User: What chemical problem does the thiol:disulfide interchange protein of Gammaproteobacteria pose for a nanobody?

Advisor: The site spans helices and loops, mixing charged, polar and oily groups. A binder must cover the oily parts while replacing the water it strips from the polar ones. All structures and outcomes here are computed, not measured.

User: Here is the target: MKRLLFSFVALLTLVTQVATAQSTDATLYETLSNKAPLLEGEANKVEVVLVFSYTCGTCYRLDPYIEKWAKVNEEKVNYIRLPYPGPRTSELYAKTYYAFEAMDQVEPYHSAFFDAIFNDNQRFIKKEAIADYFAKKYDMDKKAFLAGYDSFATNLKFKRSAEYMSKYYRVNYTPAVIVNGEYVLDIEKANRLNNANVSPFDQFIMVLDGLVKQLSEKDASANSDTNADEK

And the starting nanobody, numbered sequentially along its chain: QVQLVQSGGGLVQAGGSLRLSCAASVRISRFLFMGWYRQAPGKQRELVADIFFSGGTNYADSGKGRFTISRDNAKNTVYLQMNRLKPEDTAVYYCHADTRSPSEPSAWGQGTQVTVSS

Computed backbone of the complex, before any changes:
């Protein structure tokens, strides 16, 4: 982990200098007109919500970039994946994500589901087909998957994601990243100043990283002022 | 619903060139990515190249330096120029677009066969 951090930090040092200058440019992201309630509200962390769909090619390509970034920043970032809850087809795939979550098997199965769709040409139309495919290919526990899929917790999370999407976030595209319920990042806007010098995904991560650093510094200053007043 | 119509495949000898085309039924200027996957017999489908809406390009290692992706927004068409073709480039090539539509975020072309003879 530290050796990967040093290698990533060396690359990021050059990219971070560019990202820091670009991340203070408000044209690279949107501000929500009304702050959304935090999904989890973990203390002392910036909440980063990725709205994604398993049928979204940009989501597939972005996923390893943001997962790596979130792991590196796990002490100051609460990273939450929110599967897009849209039409009936999206419901199956969204609940599949929550089923993997209920199994505590997001790490192996999340990327495998993207691979199934994009690299193995799968188009699933019911939960049993997903269960059968993953059991055959990955020796996944079918009963645990279907129990997780049908669970009260999965249904509640799906309903909550639908509420957040329609009432608070109001984005109708993927991928979208919601930061602290206040800011919305998308690939197109984050790349406005990118003259093809960096990959669109690296540029997106630079903007996200710069915004999170800015928010973390603001919180640290507020805490210092509070402590100073107490003395 | 977005339709992607492919053309330009066929049979070519090793060392030869082909140009694949993919025409969209709607304006492509709003797509995030548009490009090409390929699937060789008995293999999984793999990304070949794509082009980001702002003009940035991405190439898989297998075609880097030999393949060039381009687009013409006025014709709603993306092109893959394939040079110095090898027998291992033999595959069905699929056009793909990220449409940004939440109900149908991916659109796929019908596929076109590319066969490179030794």
């Amino acid at each position: 982990m530290k050796r990967l951090l040093f290698s990533f930090v060396a690359l990021l040092t050059l990219v971070t200098q560019v990202a820091t200058a670009q991340s203070t440019d408000a044209t690279l992201y949107e501000t929500l007109s009304n702050k959304a309630p935090l999904l989890e509200g973990e203390a002392n962390k910036v909440e980063v919500v990725l709205v994604f769909s398993y049928t979204c090619g940009t989501c597939y390509r972005l996923d390893p970039y943001i997962e790596k970034w979130a792991k590196v920043n796990e002490e100051k970032v609460n990273y939450i994946r929110l599967p897009y809850p849209g039409p009936r087809t999206s419901e199956l795939y969204a609940k599949t994500y929550y089923a993997f979550e209920a199994m505590d098997q997001v790490e192996p199965y999340h990327s495998a589901f993207f691979d199934a769709i994009f690299n193995d040409n799968q188009r699933f139309i019911k939960k049993e087909a997903i269960a059968d495919y993953f059991a055959k290919k990955y020796d996944m526990d079918k009963k645990a998957f279907l129990a997780g899929y049908d669970s009260f917790a999965t249904n509640l999370k799906f309903k909550r994601s639908a509420e957040y999407m329609s009432k608070y976030y109001r984005v109708n595209y993927t991928p979208a990243v919601i930061v602290n319920g206040e800011y919305v990042l998308d690939i197109e806007k984050a790349n406005r100043l990118n003259n093809a010098n960096v990959s669109p995904f690296d540029q997106f991560i630079m903007v996200l990283d710069g915004l999170v650093k800015q928010l973390s510094e603001k919180d640290a200053s507020a805490n210092s002022d509070t402590n100073a007043d107490e003395k | 619903q977005v339709q992607l119509v492919q053309s330009g495949g066929g049979l070519v000898q090793a060392g030869g060139s082909l140009r694949l085309s993919c025409a969209a039924s709607v304006r492509i200027s709003r797509f995030l990515f548009m490009g090409w996957y390929r699937q060789a017999p008995g293999k999984q489908r793999e990304l070949v190249a794509d082009i980001f809406f702002s003009g940035g390009t991405n190439y898989a290692d297998s075609g880097k330096g030999r393949f060039t992706i381009s687009r013409d927004n006025a014709k709603n068409t993306v092109y893959l120029q394939m040079n110095r073709l090898k027998p291992e480039d033999t595959a069905v090539y699929y056009c793909h677009a990220d449409t940004r539509s939440p109900s149908e975020p991916s659109a796929w072309g019908q596929g076109t066969q590319v066969t490179v003879s030794s």

Is R100W, in CDR3, predicted to compromise binding relative to this first working design?

Advisor: Yes, severely. The binder's Arg100 forms a salt bridge with the target's Glu188, while the mutant has no reliable pose. A bulky, neutral tryptophan probably cannot replace a flexible positive side chain beside this acid.

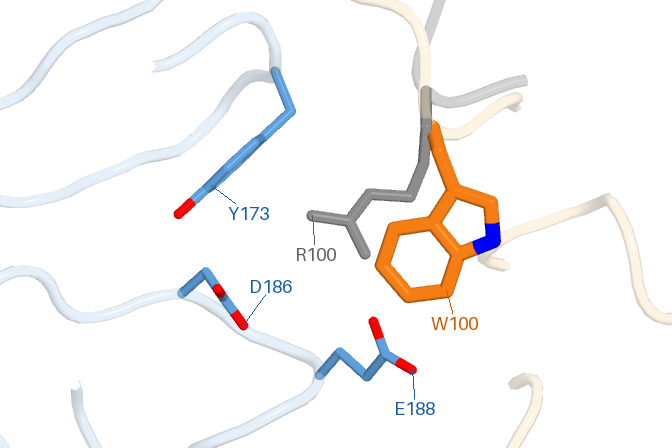
R100W near the target's Tyr173, Asp186 and Glu188, with the old side chain gray, the new one orange and target residues blue. Dashes in these pictures mark polar contacts in a single prediction; a bond that most other predictions lack is treated as absent in the text.

User: How does F53R, in CDR2, alter the interaction?

Advisor: The predicted interaction is greatly diminished. The binder's Phe53 rests against the target's Glu188, and arginine keeps that contact while adding a salt bridge. Elsewhere some contacts form and others break, including framework hydrogen bonds to the target's Ile117 and Asn121. An extra charge pair evidently does not guarantee a gain.

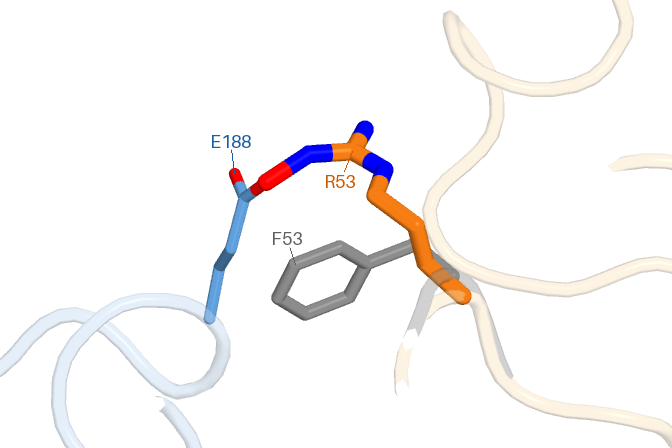
F53R beside the target's Glu188.

User: Judge F33Y, in CDR1: does binding drop?

Advisor: No, predicted binding climbs, and this becomes the working design. Phe33 lies against the target's Thr58, Pro200 and Phe201, whereas tyrosine touches Gly57 and Thr58. The binder's Arg100 also gains a salt bridge to the target's Asp186. A ring with a polar tip may suit this spot, although the hydroxyl shows no hydrogen bond to the target.

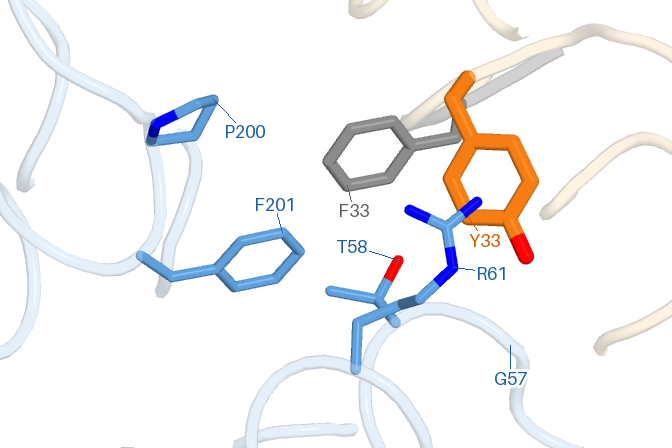
F33Y with the target's Gly57, Thr58, Arg61, Pro200 and Phe201.

User: Does D98N, in CDR3, retain, exceed or fall short of the working design's binding?

Advisor: It is predicted to fall far short. The binder's Asp98 hydrogen-bonds to the target's Thr58, including its backbone, but asparagine yields no dependable pose. The two are nearly the same size, which suggests that the charged carboxylate matters. Thr58 lies near the start of a helix, where exposed backbone NH groups generally welcome negative charge.

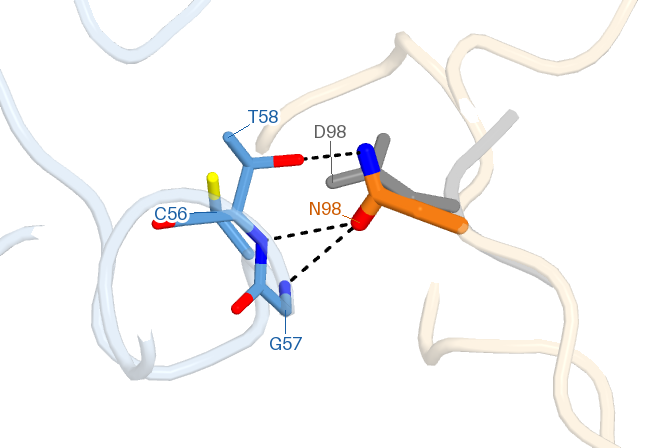
D98N beside the target's Cys56, Gly57 and Thr58.

User: Is the L32D mutant, in CDR1, a stronger binder?

Advisor: No, it is predicted to be much weaker. Leu32 nestles against the target's Thr58 and Ile187, while aspartate only grazes Thr58 and Thr174. It probably sacrifices hydrophobic contact and brings a negative charge close to the target's Glu188.

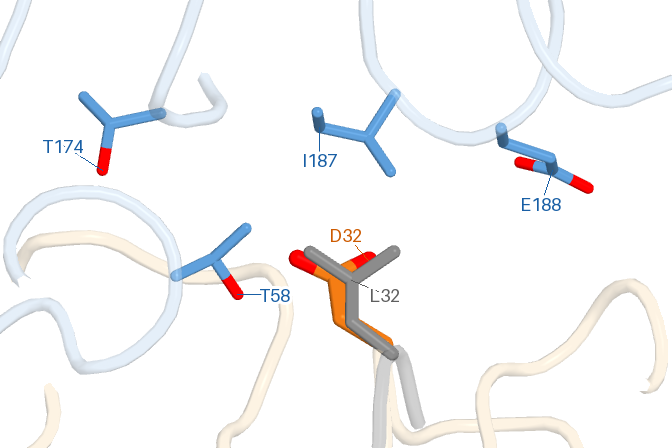
L32D among the target's Thr58, Thr174, Ile187 and Glu188.

User: Does D98Y compromise binding?

Advisor: Yes, heavily, according to the prediction. The aspartate's hydrogen bonds to the target's Thr58 give way to a complex that cannot be placed with confidence. Tyrosine lacks the charge and is probably too large as well.

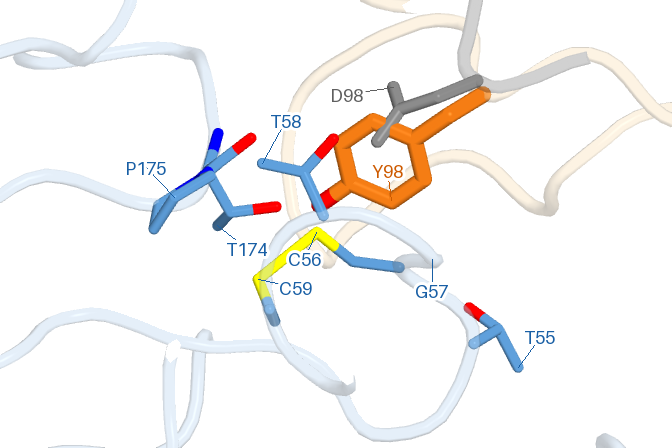
D98Y laid onto the earlier design's pose, with the target's Thr55 through Cys59, Thr174 and Pro175.

User: What does L32F do to the interaction?

Advisor: The modelled interaction is enhanced, so L32F joins F33Y in the working design. Phenylalanine keeps leucine's contacts with the target's Thr58 and Ile187 and also reaches Glu188, Pro200 and Phe201. The larger ring seems to fill this mostly hydrophobic patch better. The binder also resettles, shedding some framework hydrogen bonds while its Asp98 gains one to the backbone of the target's Gly57.

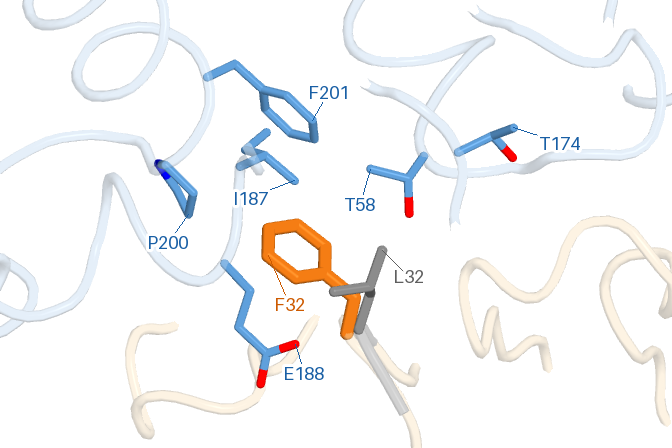
L32F with the target's Thr58, Thr174, Ile187, Glu188, Pro200 and Phe201.

User: Does binding drop with D98Q?

Advisor: Yes, the computed drop is steep. Asp98 now engages the backbone of the target's Gly57 and Thr58, and glutamine gives no trustworthy pose. It can form hydrogen bonds, but being longer and neutral, it probably cannot reproduce these.

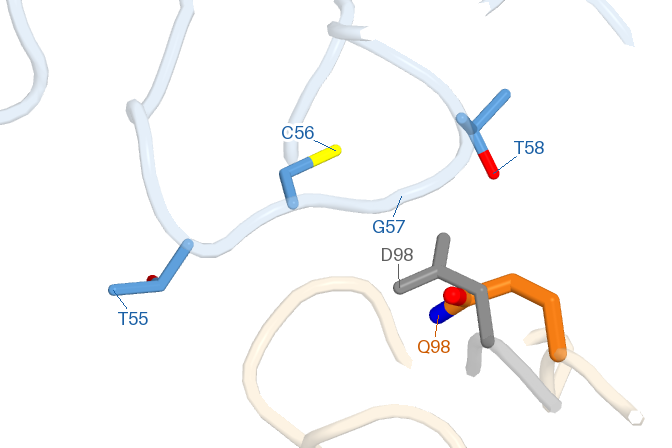
D98Q beside the target's Thr55, Cys56, Gly57 and Thr58.

User: And does D98T retain, exceed or fall short of the working design's binding?

Advisor: It falls far short in the prediction. Threonine still touches the target's Gly57, but the aspartate's hydrogen bonds disappear and the binder moves. A small polar side chain apparently cannot stand in for the carboxylate.

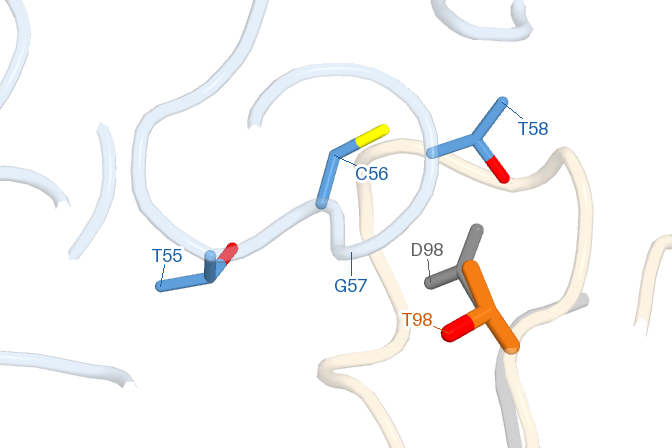
D98T near the target's Thr55, Cys56, Gly57 and Thr58.

User: Does F32P make a stronger binder?

Advisor: No, it is expected to be far weaker. Where phenylalanine spans the patch from the target's Thr58 to Phe201, proline merely brushes Thr58 and Ile187, and the pose changes. It is likely too small to fill the space, and it may also distort CDR1.

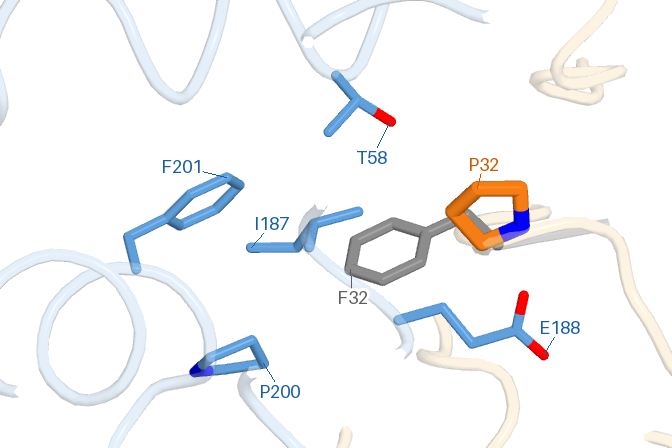
F32P with the target's Thr58, Ile187, Glu188, Pro200 and Phe201.

User: Does D98E compromise binding?

Advisor: Yes, predicted binding suffers badly. Glutamate keeps the charge and the hydrogen bond to the backbone of the target's Gly57, but loses those to Thr58. The binder shifts, and its Arg100 loses the salt bridge to the target's Asp186. Alongside the neutral replacements, this suggests that the position needs both the charge and the short reach of aspartate.

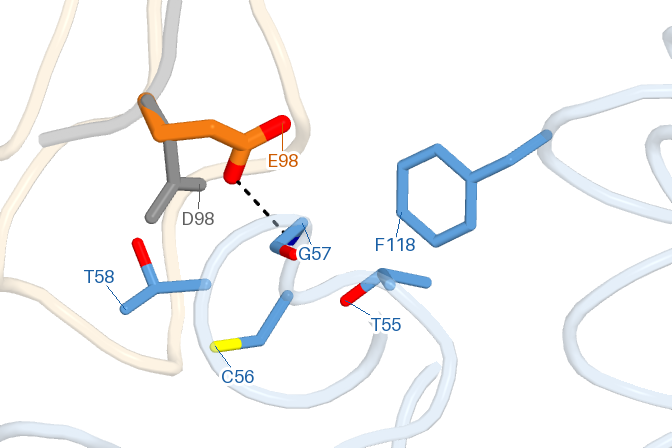
D98E with the target's Thr55, Cys56, Gly57, Thr58 and Phe118.

User: How does N58F, in the binder's CDR2, alter the interaction?

Advisor: It leaves the predicted interaction about the same, and the working design keeps Asn58. Asparagine and phenylalanine both only skim the target's Arg61. Although the pose adjusts, this position seems too peripheral for the ring to add much.

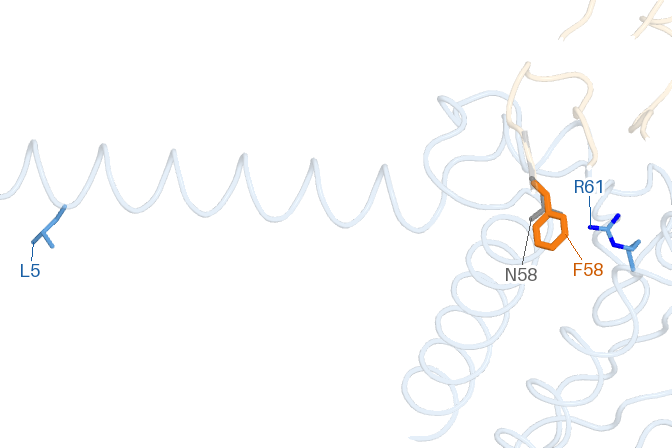
N58F with the target's Leu5 and Arg61.

User: Judge P105V, in CDR3: does binding drop?

Advisor: No, modelled binding holds roughly steady, and the mutation is not carried forward. Valine sits more fully against the target's Thr55 than proline does, but the binder's Gln44 and Arg45 lose packing against the target's Asn119. These changes may offset each other.

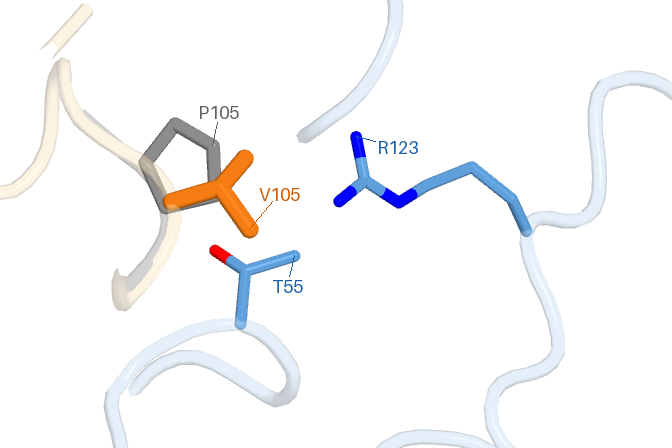
P105V with the target's Thr55 and Arg123.

User: Does the reversal Y33F retain, exceed or fall short of the working design's binding?

Advisor: It is predicted to fall far short. Both rings touch the target's Gly57 and Thr58, so the direct contacts do not explain the gap. The pose moves, however, and the binder's Ser106 loses a backbone hydrogen bond with the target's Thr55. Tyrosine is favored with either leucine or phenylalanine at position 32, perhaps because its hydroxyl helps seat the binder.

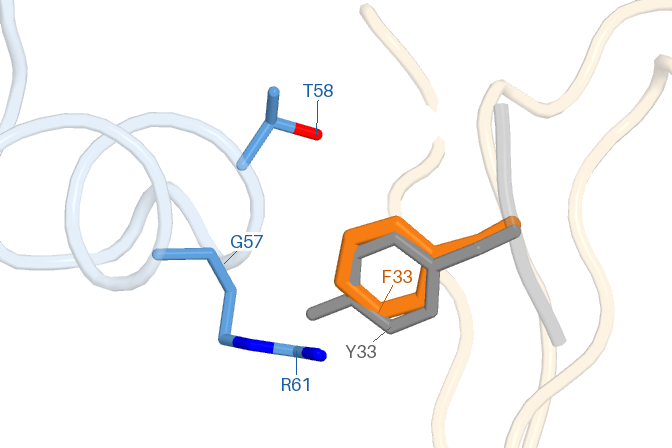
Y33F beside the target's Gly57, Thr58 and Arg61.

User: Which design is best overall?

Advisor: The one carrying L32F/F33Y, which has a confidently modelled interface and is predicted to bind far better than the starting nanobody.

Its sequence is: QVQLVQSGGGLVQAGGSLRLSCAASVRISRFFYMGWYRQAPGKQRELVADIFFSGGTNYADSGKGRFTISRDNAKNTVYLQMNRLKPEDTAVYYCHADTRSPSEPSAWGQGTQVTVSS

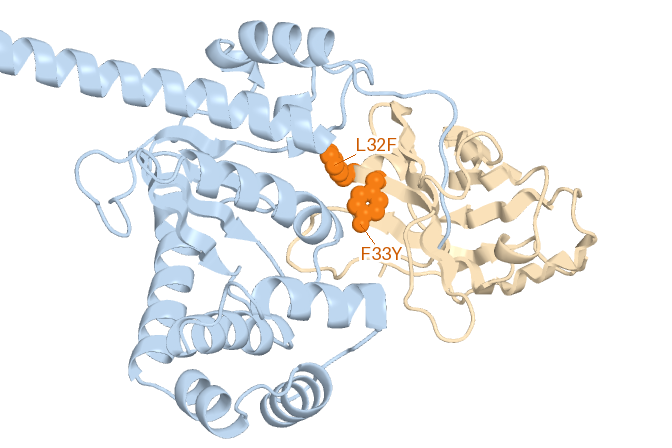
The whole final complex, with the target pale blue, the binder pale orange and the side chains that differ from the start as orange spheres.

User: What does this target want from a binder?

Advisor: The predictions favor a short carboxylate, the binder's Asp98, against the target's Gly57 and Thr58, and a positive side chain, Arg100, reaching the target's Asp186 and Glu188. They also favor aromatic rings on the binder: Phe32 across the patch around the target's Ile187, Pro200 and Phe201, Tyr33 beside Gly57 and Thr58, and Phe53 against Glu188 and Asn191. The binder's Asp50 pairs with the target's Arg61 and its Ser106 bonds to the backbone of Thr55, though neither is tested by mutation.

Binder positions 58 and 105 each tolerate the replacement tried. The predictions argue against neutralizing or lengthening Asp98, putting a small or acidic residue at 32, removing the hydroxyl at 33, or using tryptophan at 100 or arginine at 53.